# Substitutions in a minibinder against an OsmC family protein

The target is a bacterial OsmC family protein.

Target sequence: MKVVLESGSGIRLEVAGDGFEIMSEDGDISPYHLLAASLASCTALTVGSWAQGAGIGTDHLTISVTWRMVEDRPKRVAHIEQTLHWPELPSDRLETADRVAKLCPIHATLNAGTVATSRVALDASQKS

Starting binder sequence: GSSDDEVEVEVRVGDKESTVRRKDPSIALLIAILKGFALAKEAPDAEAIELYIRWPNGSKIKIEIHQ

Modelled complex:
């Protein structure tokens, strides 16, 4: 995956030869939306696999995700809130479904406080 | 049947939509999310990106990504 800055505040993502412009000067979509979407996708895959094995229907399962900025010094962090609206879930499986949703690897990664490192490099080949 | 082995993700943002079909559900969702964000730029009044996932066995899940 390659991230390309464009003129103004635009950001384009290049994935497998496809390009997607995901941010504009209007700023309605942010990198936090990508983070929230990643969590929801992981949750859907994890819960969907469990429900299939357990014989529980998911046709009316909706995973709603939102985020909000939380002021926290010295740095800002987002709070991601996720709700599973699952009418088909038997009430005696509620605690298990809640635990399963939290088993998704993205949920575990975010809650563990993972380490992210960054490196700045000069491309000497870009003299031309 | 055995010829339908792809996950389908329908993306809806306001009145705009797109569909992604891939054998790997993680890839289908990744592309669907990126298409959803691209559509959201064209639908600034939409409150959410909606993803409707359908597996080959007929199972379905909906994701709503809100502001």
């Amino acid at each position: 995956m390659k991230v390309v800055l464009e003129s103004g505040s635009g950001i384009r993502l290049e994935v497998a030869g496809d390009g997607f412009e995901i941010m504009s000067e209007d700023g309605d979509i942010s990198p936090y939306h990508l983070l929230a979407a990643s969590l929801a996708s992981c949750t859907a895959l994890t819960v969907g696999s469990w429900a299939q094995g357990a014989g529980i229907g998911t046709d009316h399962l909706t995973i709603s995700v939102t985020w909000r900025m939380v002021e926290d010094r010295p740095k800002r962090v987002a709070h991601i809130e996720q709700t599973l609206h699952w009418p088909e879930l038997p009430s005696d499986r509620l605690e298990t479904a809640d635990r399963v949703a939290k088993l998704c690897p993205i949920h575990a990664t975010l809650n563990a406080g993972t380490v992210a490192t960054s490196r700045v490099a000069l491309d000497a080949s870009q003299k031309s | 049947g055995s010829s339908d082995d792809e996950v389908e993700v329908e993306v809806r943002v306001g009145d705009k939509e797109s569909t992604v079909r891939r054998k790997d559900p993680s890839i289908a969702l990744l592309i669907a999310i990126l298409k959803g964000f691209a559509l959201a730029k064209e639908a600034p009044d939409a409150e959410a990106i909606e993803l409707y996932i359908r597996w080959p066995n007929g199972s379905k899940i909906k994701i709503e990504i809100h502001q």

All structures here are computed, and every effect on binding is a prediction rather than a measurement.

## 1. Gln67Arg

Gln67Arg raises predicted affinity and enters the baseline. At the binder's C-terminus, glutamine only grazes target His33. Arginine forms a salt bridge with target Asp28, and its backbone hydrogen-bonds to His33. The long, positive side chain probably anchors the chain end to this acidic loop residue.

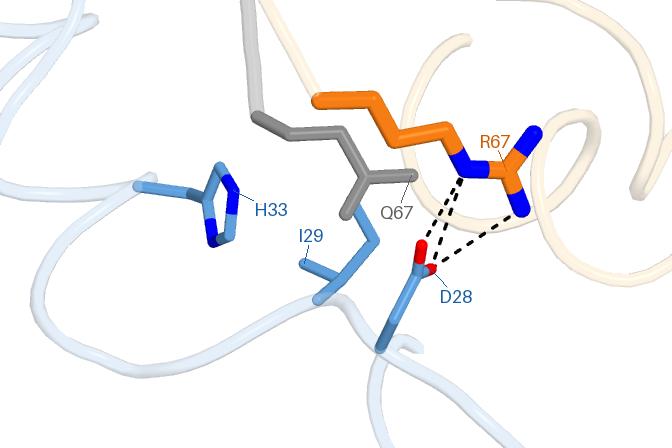
Gln67Arg, with the old side chain gray, the new one orange, and target Asp28, Ile29 and His33 blue. Here and below, any dashes link polar atoms that lie close in one sampled model; only those that persist from model to model count as bonds in the text.

## 2. Ser26Asn

Ser26Asn leaves predicted binding essentially unchanged and is not kept. Both polar side chains at this binder helix position merely brush target Leu45.

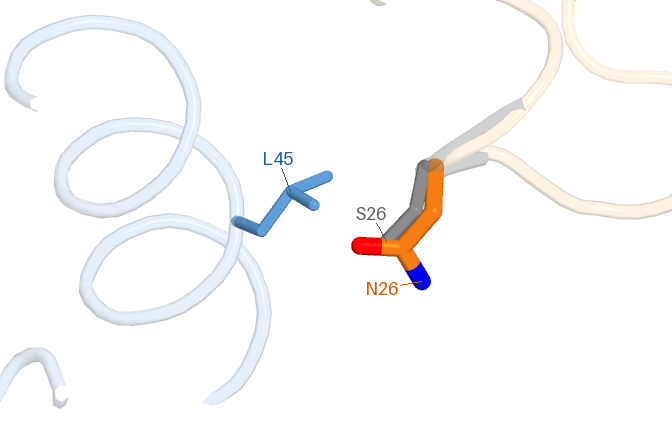
Ser26Asn beside target Leu45.

## 3. Lys41Ile and Lys62Tyr

With Lys41Ile and Lys62Tyr, the design ranks lower, and the baseline stands. In the binder helix, position 41 trades a salt bridge with target Glu21 for packing along Glu21 to Ser24. Tyr62, in binder strand 4, preserves the lysine's contacts. Losing a polar group at 41 may be the cost, although this step does not separate the substitutions.

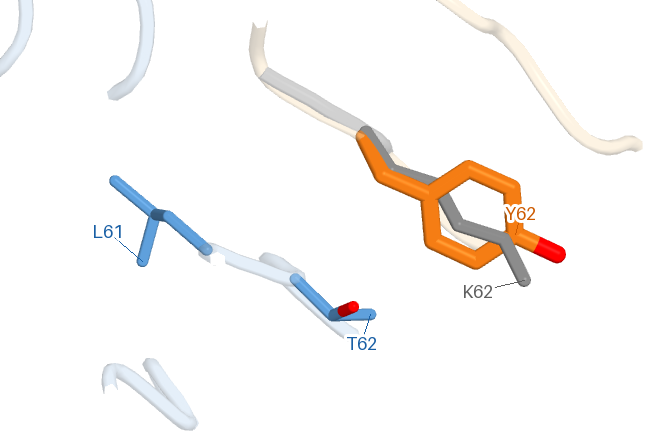
Lys62Tyr with target Leu61 and Thr62.

## 4. Asn57Leu and Ile63Tyr

Asn57Leu with Ile63Tyr makes predicted binding far weaker, and both are discarded. Binder loop position 57 stays marginal to target Gln52. In strand 4, Ile63 rests against target Ala40 and Ala44; tyrosine adds packing and a hydrogen bond to target Ser41. However, binder Ile31 loses target Phe20, and binder Ile61 loses target Ile63, suggesting that the bulky ring disturbs the fit.

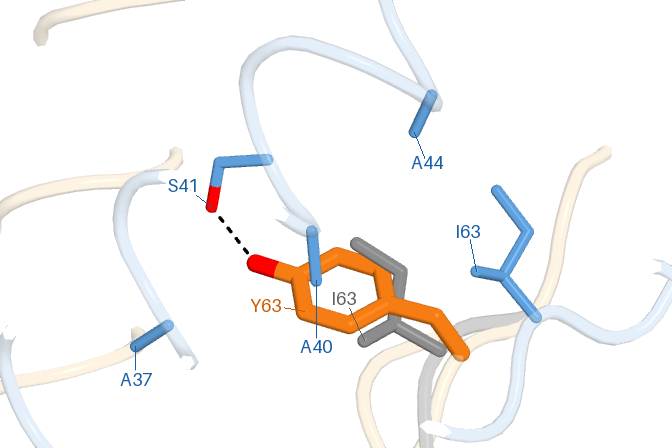
Ile63Tyr among target Ala37, Ala40, Ser41, Ala44 and Ile63.

## 5. Pro25Val and Lys60Ser

Predicted affinity is about the same with Pro25Val and Lys60Ser, so neither is retained. Valine in the binder helix meets target Leu45 as proline does. Ser60 keeps the backbone hydrogen bond to target Thr58 and adds bonds to Asp59, with no evident net benefit.

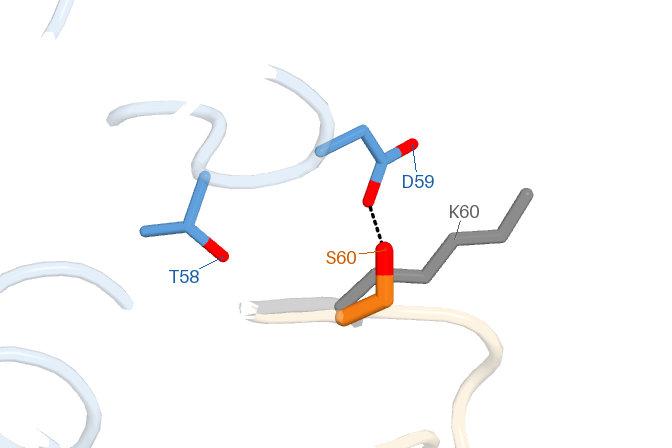
Lys60Ser with target Thr58 and Asp59.

## 6. Trp55Ile

Trp55Ile lowers predicted affinity and is dropped. The tryptophan, in binder strand 3, lightly touches target Ala44 and Leu45, whereas isoleucine reaches only Leu45. Binder Ile61 also loses its packing against target Thr58. The large ring may therefore support neighbouring interface residues.

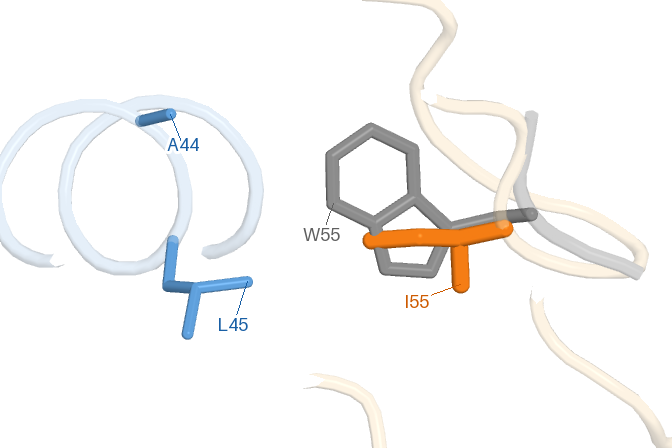
Trp55Ile near target Ala44 and Leu45.

## 7. Lys62Asn

Lys62Asn ranks level with the baseline and is not adopted. Either residue lies against target Thr62 and makes backbone hydrogen bonds with target Leu61 and Ile63. Such strand pairing uses main-chain atoms, which likely explains the tolerance.

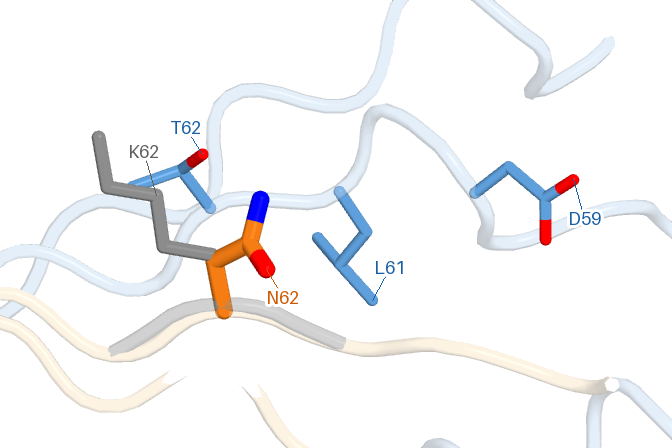
Lys62Asn with target Asp59, Leu61 and Thr62.

## 8. Arg67Asn

With Arg67Asn, predicted binding is weaker, so arginine stays. The short, neutral asparagine loses both the salt bridge to target Asp28 and the backbone hydrogen bond to His33, and only skims target Ile29 and His33. As in step 1, charge and reach appear to matter.

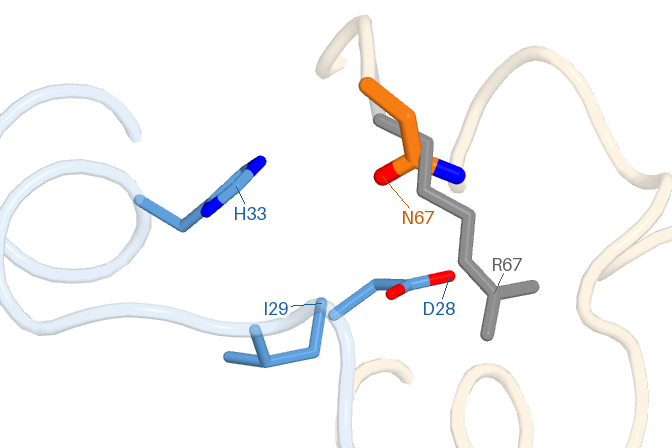
Arg67Asn with target Asp28, Ile29 and His33.

## 9. Phe37Asp

Phe37Asp sharply decreases predicted affinity and is rejected. From the binder helix, phenylalanine nestles among target Ile22, Ile29, His33 and Leu34. Aspartate instead hydrogen-bonds to target Ser30, while binder Ala40 loses target Ile29 and binder Arg67 loses its salt bridge and hydrogen bond. A small charged group seems unable to fill this largely hydrophobic site, unsettling the surrounding contacts.

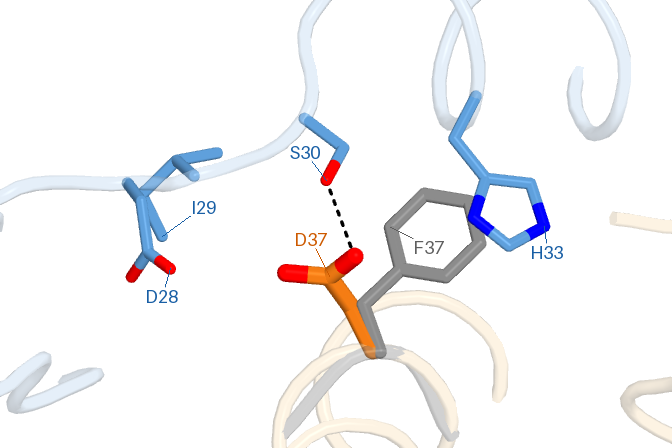
Phe37Asp, with the old binder overlaid on the new pose, near target Asp28, Ile29, Ser30 and His33.

## 10. Ile33Ala and His66Tyr

Together, Ile33Ala and His66Tyr make little difference to predicted binding, and the baseline is unchanged. Alanine gives up most of the contact with target Ala37, which binder Phe37 picks up. Tyr66 retains backbone pairing with target Val65 and adds packing against Thr66. These changes may be minor or may cancel.

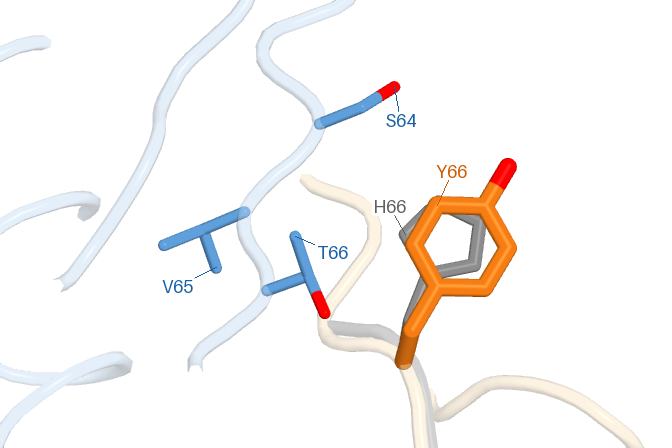
His66Tyr with target Ser64, Val65 and Thr66.

## 11. Leu34Glu and Asn57His

The design carrying Leu34Glu and Asn57His ranks lower and is set aside. In the binder helix, Leu34 contacts target Phe20 and Ile22; glutamate keeps Phe20 and hydrogen-bonds to its backbone but loses Ile22. His57 gains a hydrogen bond to target Gln52. Placing a charge among hydrophobic side chains plausibly outweighs these new bonds, though neither substitution is tested alone.

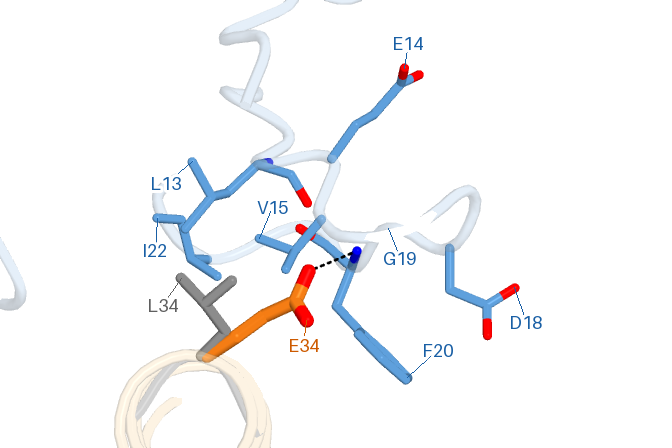
Leu34Glu with target residues including Leu13, Val15, Phe20 and Ile22.

## 12. Ala38Glu and Ile61Met

With Ala38Glu and Ile61Met, predicted binding is stronger, and both join the baseline. Ala38, in the binder helix, scarcely reaches target Glu21, whereas glutamate hydrogen-bonds to its backbone and lies against Phe20. Binder Lys41 also gains a bond to that backbone. In strand 4, Met61 keeps contact with target Ala44, Thr58 and Leu61 but not Ile63. The added hydrogen bonds could explain the gain, but the contribution of each substitution is unresolved.

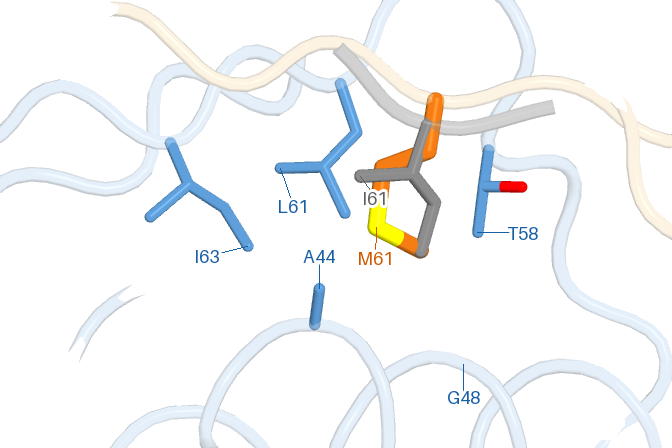
Ile61Met among target Ala44, Gly48, Thr58, Leu61 and Ile63.

## 13. Leu30Ser and Glu64Lys

Leu30Ser and Glu64Lys give similar predicted affinity and are not carried forward. Serine loses the binder helix contact that Leu30 makes with target Val15. Lys64 no longer rests on target Thr62 but maintains backbone pairing with Ile63 and Val65, apparently tolerating the charge reversal.

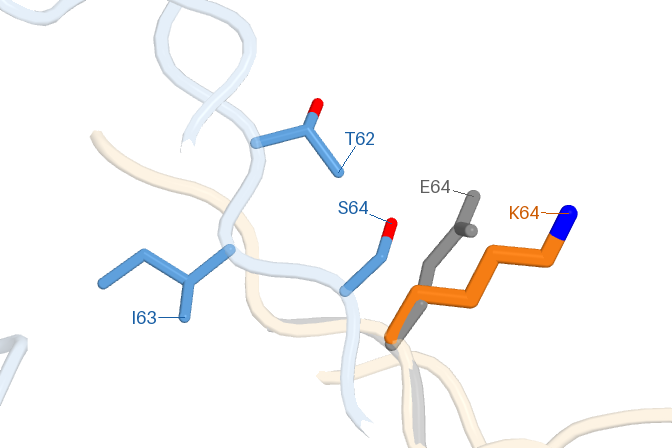
Glu64Lys with target Thr62, Ile63 and Ser64.

## 14. Ile33Thr and Lys41Asp

After Ile33Thr and Lys41Asp, predicted affinity increases, making this the new baseline. Threonine has only faint contact with target Ala37 and Ser41, where isoleucine sits against Ala37. Asp41 gives up the lysine's interactions with target Glu21, including the salt bridge, and hydrogen-bonds to the backbone of target Met23 and Ser24. A short carboxylate suits exposed loop amides, and isoleucine in step 3 offers no such bonds. This reading is tentative because Thr33 arrives in the same step.

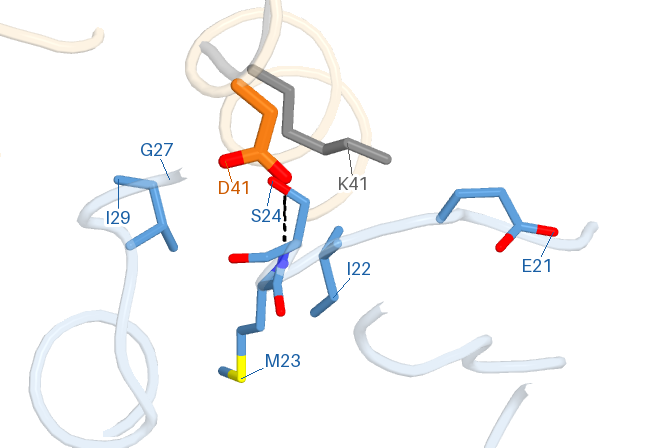
Lys41Asp with target Glu21 to Ser24, Gly27 and Ile29.

## 15. Lys62Met

Lys62Met has no appreciable effect on predicted affinity, and lysine remains. Methionine reproduces the backbone bonds with target Leu61 and Ile63 and the packing against Thr62, as asparagine does in step 7.

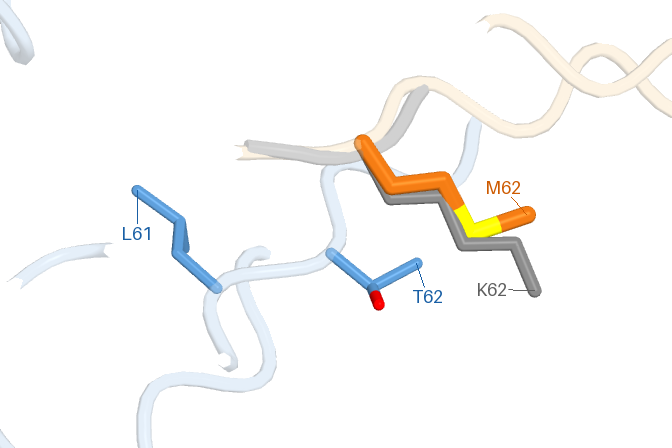
Lys62Met with target Leu61 and Thr62.

## 16. Leu29Gln and Ile65Tyr

Combining Leu29Gln and Ile65Tyr gives much lower predicted affinity, and neither is kept. In the binder helix, glutamine retains target Leu45 but loses Ser41. Tyr65 keeps the isoleucine's contacts with target Ala37 and Val65, adding Ala40 and a hydrogen bond to Ser41. Elsewhere, binder Trp55 loses target Leu45, and binder Arg67 loses its bond to His33. Crowding by tyrosine, added polarity at 29, or both may be responsible.

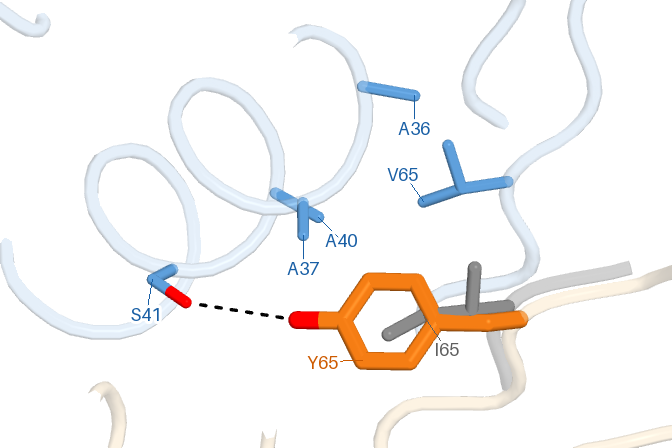
Ile65Tyr among target Ala36, Ala37, Ala40, Ser41 and Val65.

## 17. Lys35Arg and Lys62Met

With Lys35Arg and Lys62Met, the design ranks about the same, and the baseline holds. Arginine in the binder helix leans on target Phe20 as lysine does, and Met62 again preserves strand pairing. Binder Lys60 gains a backbone bond with target Asp59, while binder Asp41 loses its bond to Met23.

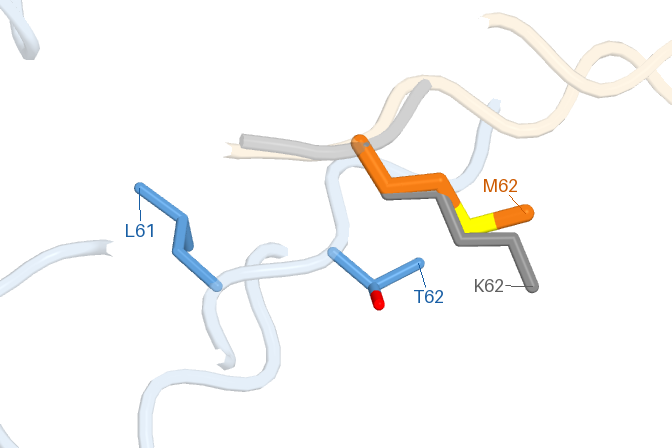
Lys62Met alongside target Leu61 and Thr62.

## Final design and target preferences

The best design comes from step 14 and carries Ile33Thr, Ala38Glu, Lys41Asp, Ile61Met and Gln67Arg. It ranks far higher than the start, and its interface is predicted with confidence.

Final binder sequence: GSSDDEVEVEVRVGDKESTVRRKDPSIALLIATLKGFELADEAPDAEAIELYIRWPNGSKMKIEIHR

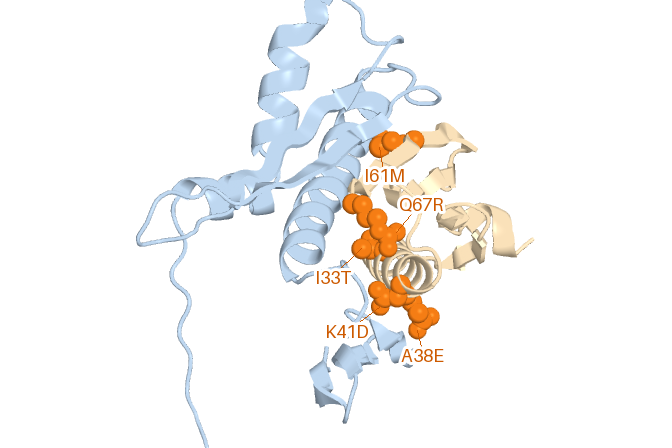
The final complex, with the target pale blue, the binder pale orange, and side chains that differ from the start as orange spheres.

The predictions favor a binder strand, positions 60 to 66, that pairs by its backbone with the target's Leu61 to Val65. Side chains at binder 62 can vary, as can those at 60, 64 and 66 in paired substitutions. Facing the target helix, the favored binder residues are hydrophobic: isoleucine at 63 and 65, with Met61, Trp55 and Leu29 nearby.

In the binder helix, the models favor aromatic Phe37 in the site formed by target Ile22, Ile29, His33 and Leu34, and a nonpolar residue at 34 against target Phe20. Acidic residues at binder 38 and 41 bond to the target backbone at Glu21, Met23 and Ser24, although each is introduced with a second substitution. A terminal arginine is favored opposite target Asp28.

The predictions argue against replacing binder Phe37 with a small charged residue, shrinking Trp55 or exchanging Arg67 for a neutral amide. Paired substitutions also caution against tyrosine at 63 or 65 and glutamate at 34: each adds a hydrogen bond, yet each design loses existing packing and has weaker predicted binding.